# Mutating a nanobody against a YdhG-like protein

The starting design is a 113-residue nanobody that sits against a mostly helical surface of a bacterial YdhG-like domain-containing protein.

Target: MADAKTKPTAASVDEYLASRATAQQLVDCHAIMAICARVTGHPPVMWGPSIVGFGSYSYRYDSGHSGTSCLTGLAVRGKELVVYLMVEDPAQMELLTRLGKHRRTAACLYLKRLADVDTAVLEQLIAASVADLQRRYPGATPA

Starting nanobody: DVQLVESGGGLVQPGGSLRLSCAASESISRLYLMAWYRQGPGEQRELVAVITQSGLTNYADSVKGRFTISRDNAKNMVYLLMSNLRPEDTAVYYCNRDENGPWGQGTQVTVSS

Predicted structure:
Amino acid sequence: MADAKTKPTAASVDEYLASRATAQQLVDCHAIMAICARVTGHPPVMWGPSIVGFGSYSYRYDSGHSGTSCLTGLAVRGKELVVYLMVEDPAQMELLTRLGKHRRTAACLYLKRLADVDTAVLEQLIAASVADLQRRYPGATPA
Amino acid sequence: DVQLVESGGGLVQPGGSLRLSCAASESISRLYLMAWYRQGPGEQRELVAVITQSGLTNYADSVKGRFTISRDNAKNMVYLLMSNLRPEDTAVYYCNRDENGPWGQGTQVTVSS
């Protein structure tokens, strides 16, 4: 999940990707971006210096601190690609078993190559995460 | 669906040059990433070069400085200019916008003395 300091910017997605991605990562990123755009119905927007984000929602922590985050997105981190999505329920965990080669945290999938995973399963995971966020934050507004 | 037809391959000596062409059946406007791939004898298909909608390019390390990808959106064409060719560049060359196909017939490049 993006932290409260990460906000949409006017920076160029294309320039970000060109500065960070290898040729193979560019192909993989554009394929993932097509999935994210299809699932959210939104164009890519830079969030902070390093996240290509799609859509948005607002949240409030128990401390009273609030912010916004993208519904889903991606980043290039060295030799890995990051896909931002939440996995919380058993159906999502089952999908992960069929995804292919990855590692994960609560809010991130890390992939070396898109070819290492089943893209239909990846799309289902992204869709489930977006739907869950929209259910939890009914005012989640596309930008 | 976009149909892609590769051409321009042939037999060339080491150190020579060749320009490959990829003709698209529909607009390849600024909405597409386009790429060249190659598959050598007994090898997996590998990415060679990419060009983004905005014209930014990137290359496999094995061809950097020798190959140049370009696009002509008005003609729906993508090109690969290959210079200083080596025997290991021998392969069938394909263009595509991603790895999922469909793939064309490709165009054979053979670098041999």

Numbering runs sequentially along each chain, not by an antibody scheme. The nanobody's Leu33 (CDR1), Leu47 (framework) and Val50 (CDR2) together cover a largely nonpolar target patch formed by Ala23, Gln24, Leu26, Val27 and His30. In CDR2, Ser54 and Leu56 meet target Asp14, while Asn58 hydrogen-bonds to the backbone of target Ala21. From CDR3, Glu99 reaches target Gln24 and Arg113.

All structures here are predicted, and every outcome comes from comparing computed interfaces rather than from measurement. Each trial mutates the parent, meaning the best nanobody so far.

## Trial 1: T52L + N100K

Thr52 in CDR2 only grazes target Asp14 and His30, and Asn100 in CDR3 has no stable contact. The double mutant outperforms the starting design in silico and becomes the parent.

Leu52 packs against both Asp14 and His30, nanobody Ser54 gains packing with Asp14, and Lys100 brushes target Thr119. Leucine's longer side chain plausibly fills a gap, although neither mutation is tested alone.

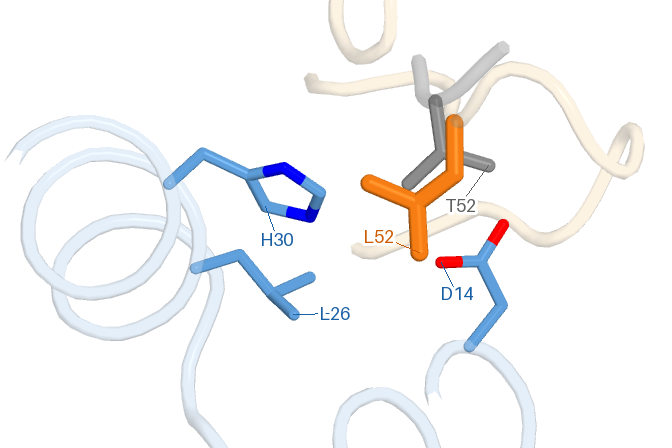
T52L beside target Asp14, Leu26 and His30, with the old side chain gray, the new one orange and target residues blue. Dashes in these pictures mark polar contacts in a single prediction; only those that persist from model to model count as bonds in the text.

## Trial 2: L52F

Leu52, resting against target Asp14 and His30, becomes phenylalanine. The variant ranks far worse, and no reliable binding arrangement is predicted. Both side chains are hydrophobic, so the likely problem is fitting a larger, rigid ring into this space.

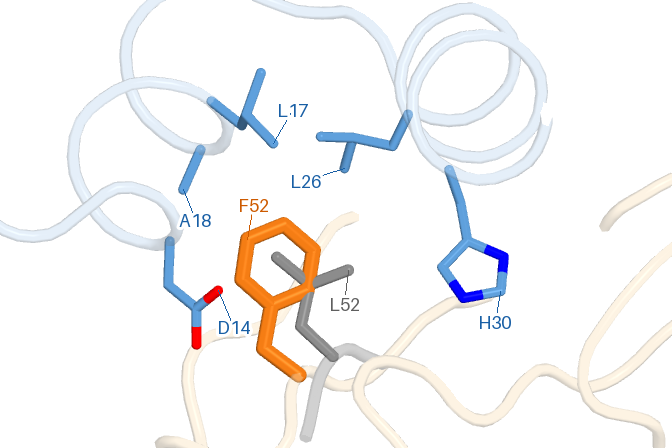
L52F among target Asp14, Leu17, Ala18, Leu26 and His30.

## Trial 3: Y32A + S54A

Tyr32 in CDR1 lies against target His30, while Ser54 holds target Asp14 through packing and hydrogen bonds. With alanine at both positions, the design underperforms in silico.

Each alanine only skims its old partner. Losing the serine hydroxyl, a natural donor to a carboxylate, may be costly, but so may the reduced cover over His30.

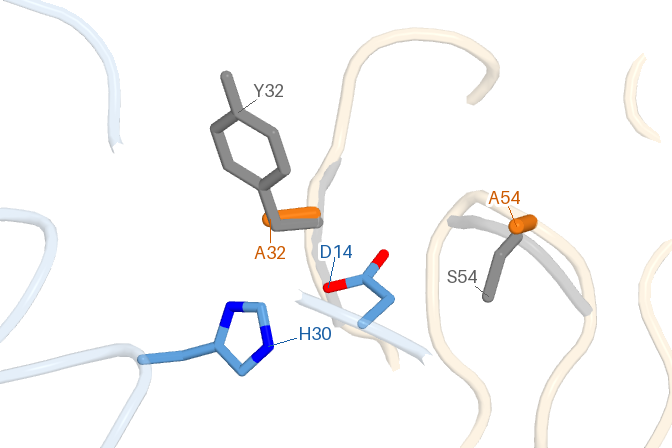
Y32A and S54A with target Asp14 and His30.

## Trial 4: Y32G + V50G

Glycine replaces both Tyr32, which contacts target His30, and Val50, which covers target Ala23 and Leu26. The result ranks far worse and cannot be placed confidently on the target. Glycine removes packing surface and loosens the backbone, and either effect could matter at either site.

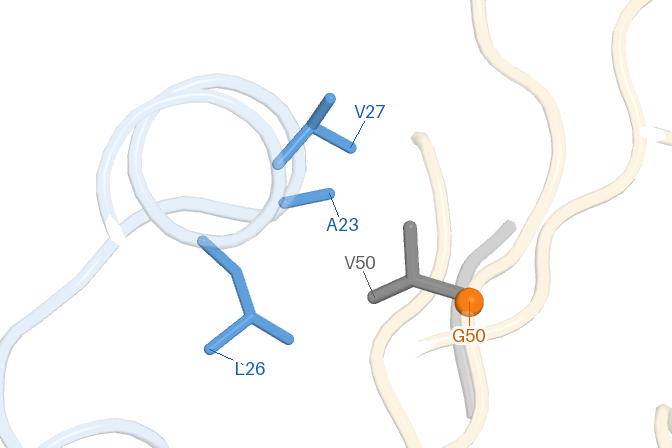
V50G near target Ala23, Leu26 and Val27.

## Trial 5: Y32R + L52R

Tyr32 and Leu52 both touch target His30, and Leu52 also meets target Asp14. Changing both to arginine makes the design underperform by a wide margin in silico.

No dependable complex emerges. Although arginine could in principle pair with Asp14, long charged side chains probably fit poorly at this partly nonpolar site.

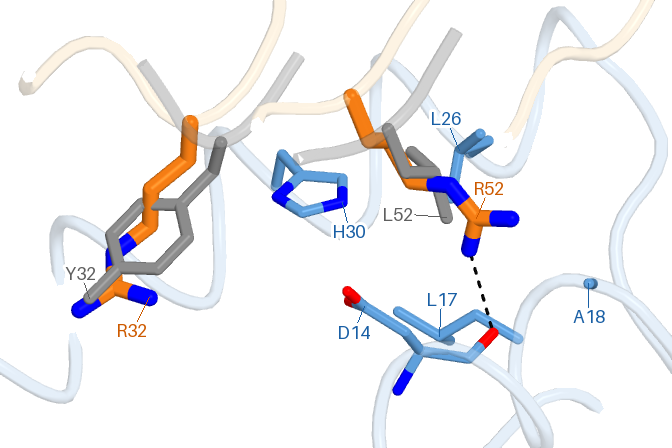
Y32R and L52R with target Asp14, Leu26 and His30.

## Trial 6: L52R + L56N

Two CDR2 leucines change: Leu52, on target Asp14 and His30, and Leu56, which lies along target Asp14, Glu15 and Ala18. This pair ranks far worse, leaving the binding geometry uncertain.

Even acidic residues offer carbon atoms for packing, so this helix may suit leucines better than polar partners.

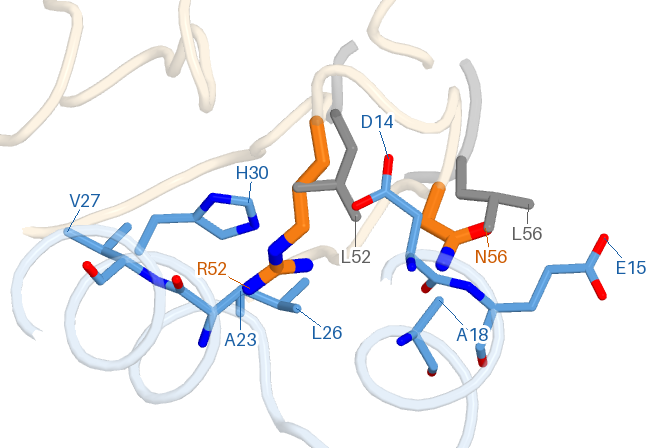
L52R and L56N laid onto the parent's pose, near target Asp14, Glu15, Ala18 and His30.

## Trial 7: Y32S + L52Y

Of these two neighbors of target His30, Tyr32 shrinks to serine and Leu52 grows to tyrosine. The variant falls far below the parent in rank and has no convincing docked position. A ring at position 52 may crowd the interface, as suspected for phenylalanine, though Ser32 could contribute.

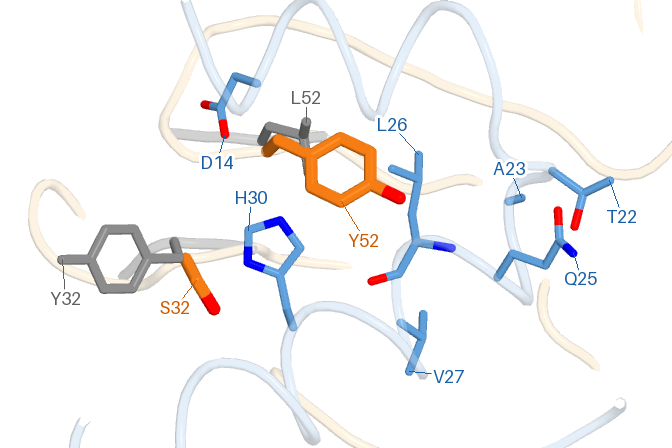
Y32S and L52Y laid onto the parent's pose, near target Asp14, Leu26 and His30.

## Trial 8: S54N + L56M

Ser54 hydrogen-bonds to target Asp14, and Leu56 spans target Asp14, Glu15 and Ala18. The mutations keep one position polar and the other hydrophobic. In silico, the design underperforms heavily.

Without a trustworthy model of the complex, the cause is unclear, but side-chain length and shape may matter here as much as polarity.

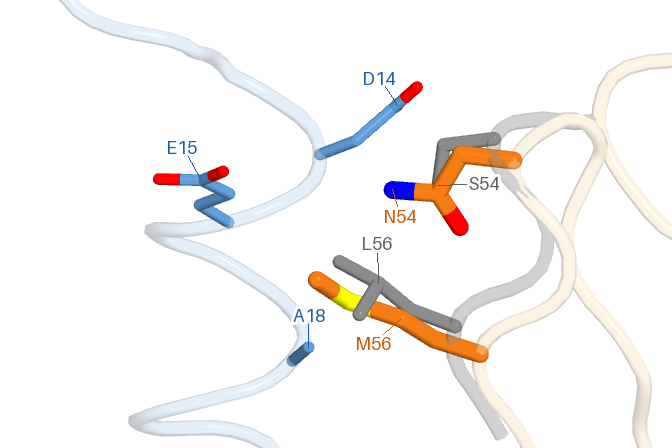
S54N and L56M beside target Asp14, Glu15 and Ala18.

## Trial 9: L52F + K100T

Leu52 sits on target Asp14 and His30, whereas Lys100 only just reaches target Thr119. Mutating both gives a design that ranks far worse, again with no reliable placement. L52F does this by itself, so little can be learned about Thr100.

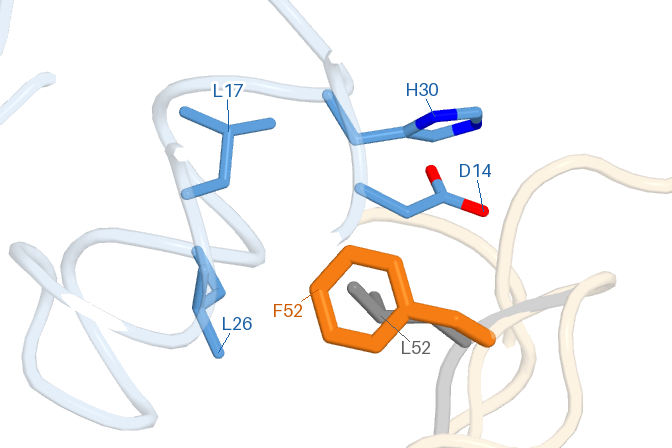
L52F with target Asp14, Leu17, Leu26 and His30.

## Trial 10: E99L

Glu99 hydrogen-bonds to target Gln24 and forms a salt bridge with target Arg113, but it also lies near the like-charged target Asp28. Leucine here greatly underperforms in silico.

Leu99 makes no lasting contact, and nanobody Leu33 loses its packing against target Leu26. Glutamate's polar links apparently outweigh any repulsion and may help keep the nanobody seated.

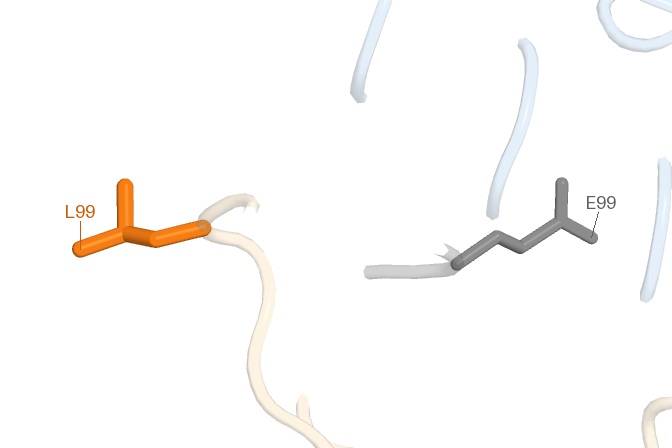
E99L, with the parent laid onto the variant's pose and no target residue near enough to draw.

## Trial 11: L52I + E99Q

Leu52, against target Asp14 and His30, becomes its isomer. Glu99, partner of target Gln24 and Arg113, becomes its neutral amide. Together they rank worse than the parent.

Ile52 keeps Asp14 but loses His30. Gln99 hydrogen-bonds to target Gln24 and Asp28 and touches target Val27, but the salt bridge is gone. Either loss could explain the decline.

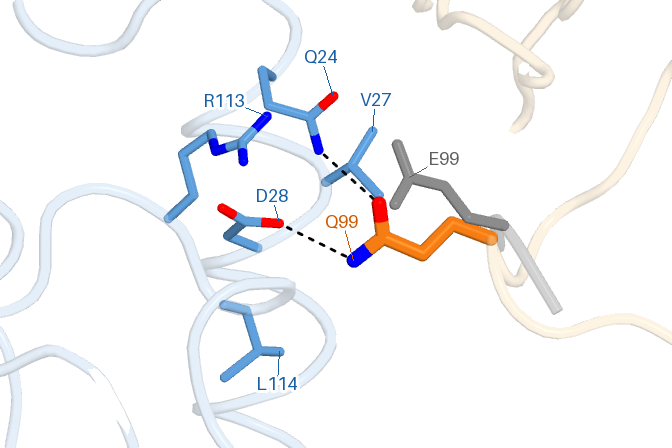
E99Q among target Gln24, Val27, Asp28 and Arg113.

## Trial 12: Y32P

Tyr32, which leans on target His30, becomes proline. This single mutation ranks better and joins T52L and N100K in the parent.

Pro32 still packs against His30, and nanobody Glu99 gains contact with target Val27. An aromatic ring is thus not required here. Proline may preserve the contact while restraining CDR1 in a suitable shape.

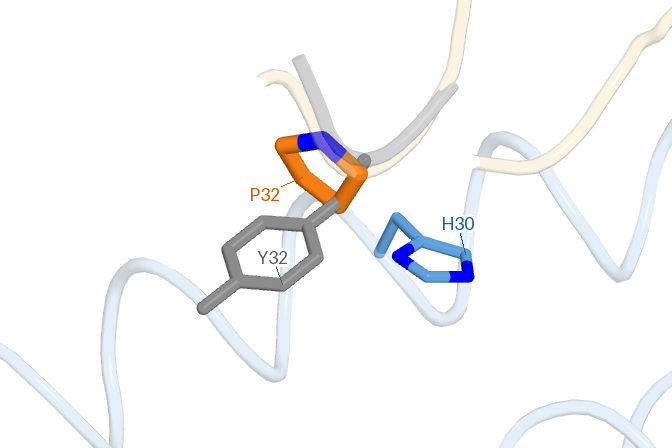
Y32P next to target His30.

## Trial 13: V50S + Y59K

In CDR2, Val50 covers target Ala23 and Leu26, and Tyr59 lightly touches the same alanine. The double mutant ranks far worse, with no well-defined complex predicted.

A hydroxyl is probably a poor match for this nonpolar patch. That agrees with the earlier glycine variant, although neither trial isolates position 50.

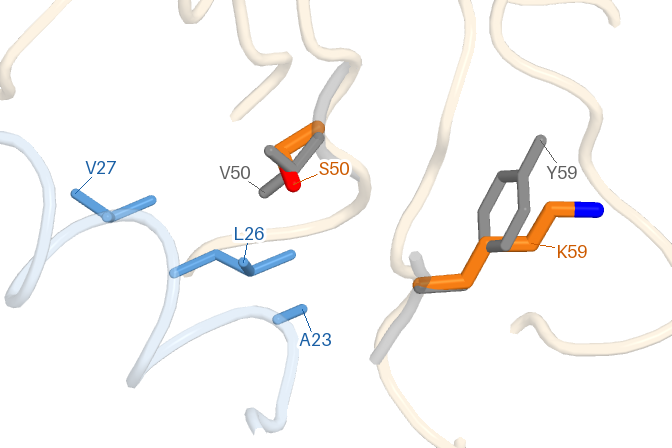
V50S and Y59K laid onto the parent's pose, near target Ala23, Leu26 and Val27.

## Trial 14: Q53R + T57S

Also in CDR2, Gln53 grazes target Asp14 and Thr57 has no consistent target contact. The variant outperforms the parent in silico, and both mutations are carried forward.

Arg53 still only grazes Asp14, and Ser57 gains no partner. Longer-range attraction between arginine and aspartate is possible, but the contacts do not explain the gain.

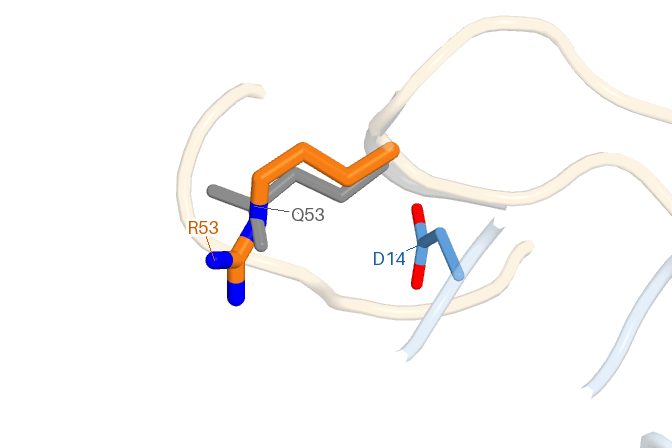
Q53R near target Asp14.

## Trial 15: R30G + L31I

Neither Arg30 nor Leu31, both in CDR1, steadily touches the target. With both replaced, the design ranks better and becomes the parent.

Gly30 and Ile31 likewise make no stable contact, so the cause is unresolved. An indirect effect on loop shape is one possibility.

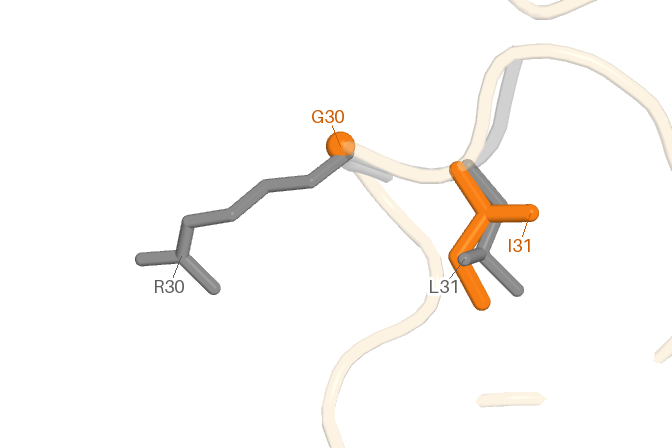
R30G and L31I, with no target residue near enough to draw.

## The resulting design

The best design overall carries R30G + L31I + Y32P + T52L + Q53R + T57S + N100K. It ranks far better than the start, and its interface is predicted with confidence.

Final nanobody: DVQLVESGGGLVQPGGSLRLSCAASESISGIPLMAWYRQGPGEQRELVAVILRSGLSNYADSVKGRFTISRDNAKNMVYLLMSNLRPEDTAVYYCNRDEKGPWGQGTQVTVSS

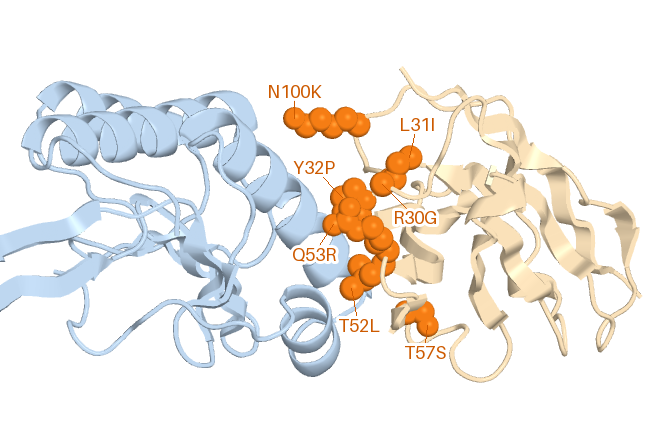
The whole final complex, with the target pale blue, the nanobody pale orange and side chains that differ from the start as orange spheres.

## What this target wants from a binder

The predictions favor a hydrophobic center, with nanobody Leu33, Leu47 and Val50 covering target Ala23, Leu26 and Val27. Beside it, target His30 is best served by proline at nanobody position 32 and leucine at 52, among the residues tried.

Around that center, the favored designs keep the small donor Ser54 and the aliphatic Leu56 against target Asp14, and Asn58 bonded to the backbone of target Ala21. They also keep the acidic Glu99 paired with target Gln24 and Arg113. Nanobody Leu33, Leu47 and Asn58 are never mutated, so their roles rest on modelled contacts alone.

The clearest things to avoid are phenylalanine at nanobody position 52 and leucine at 99. Paired mutations also caution, less directly, against tyrosine or arginine at 52, glycine or serine at 50, and replacing Ser54 or Leu56. The predictions leave more room for change at the peripheral nanobody positions 30, 31, 53, 57 and 100.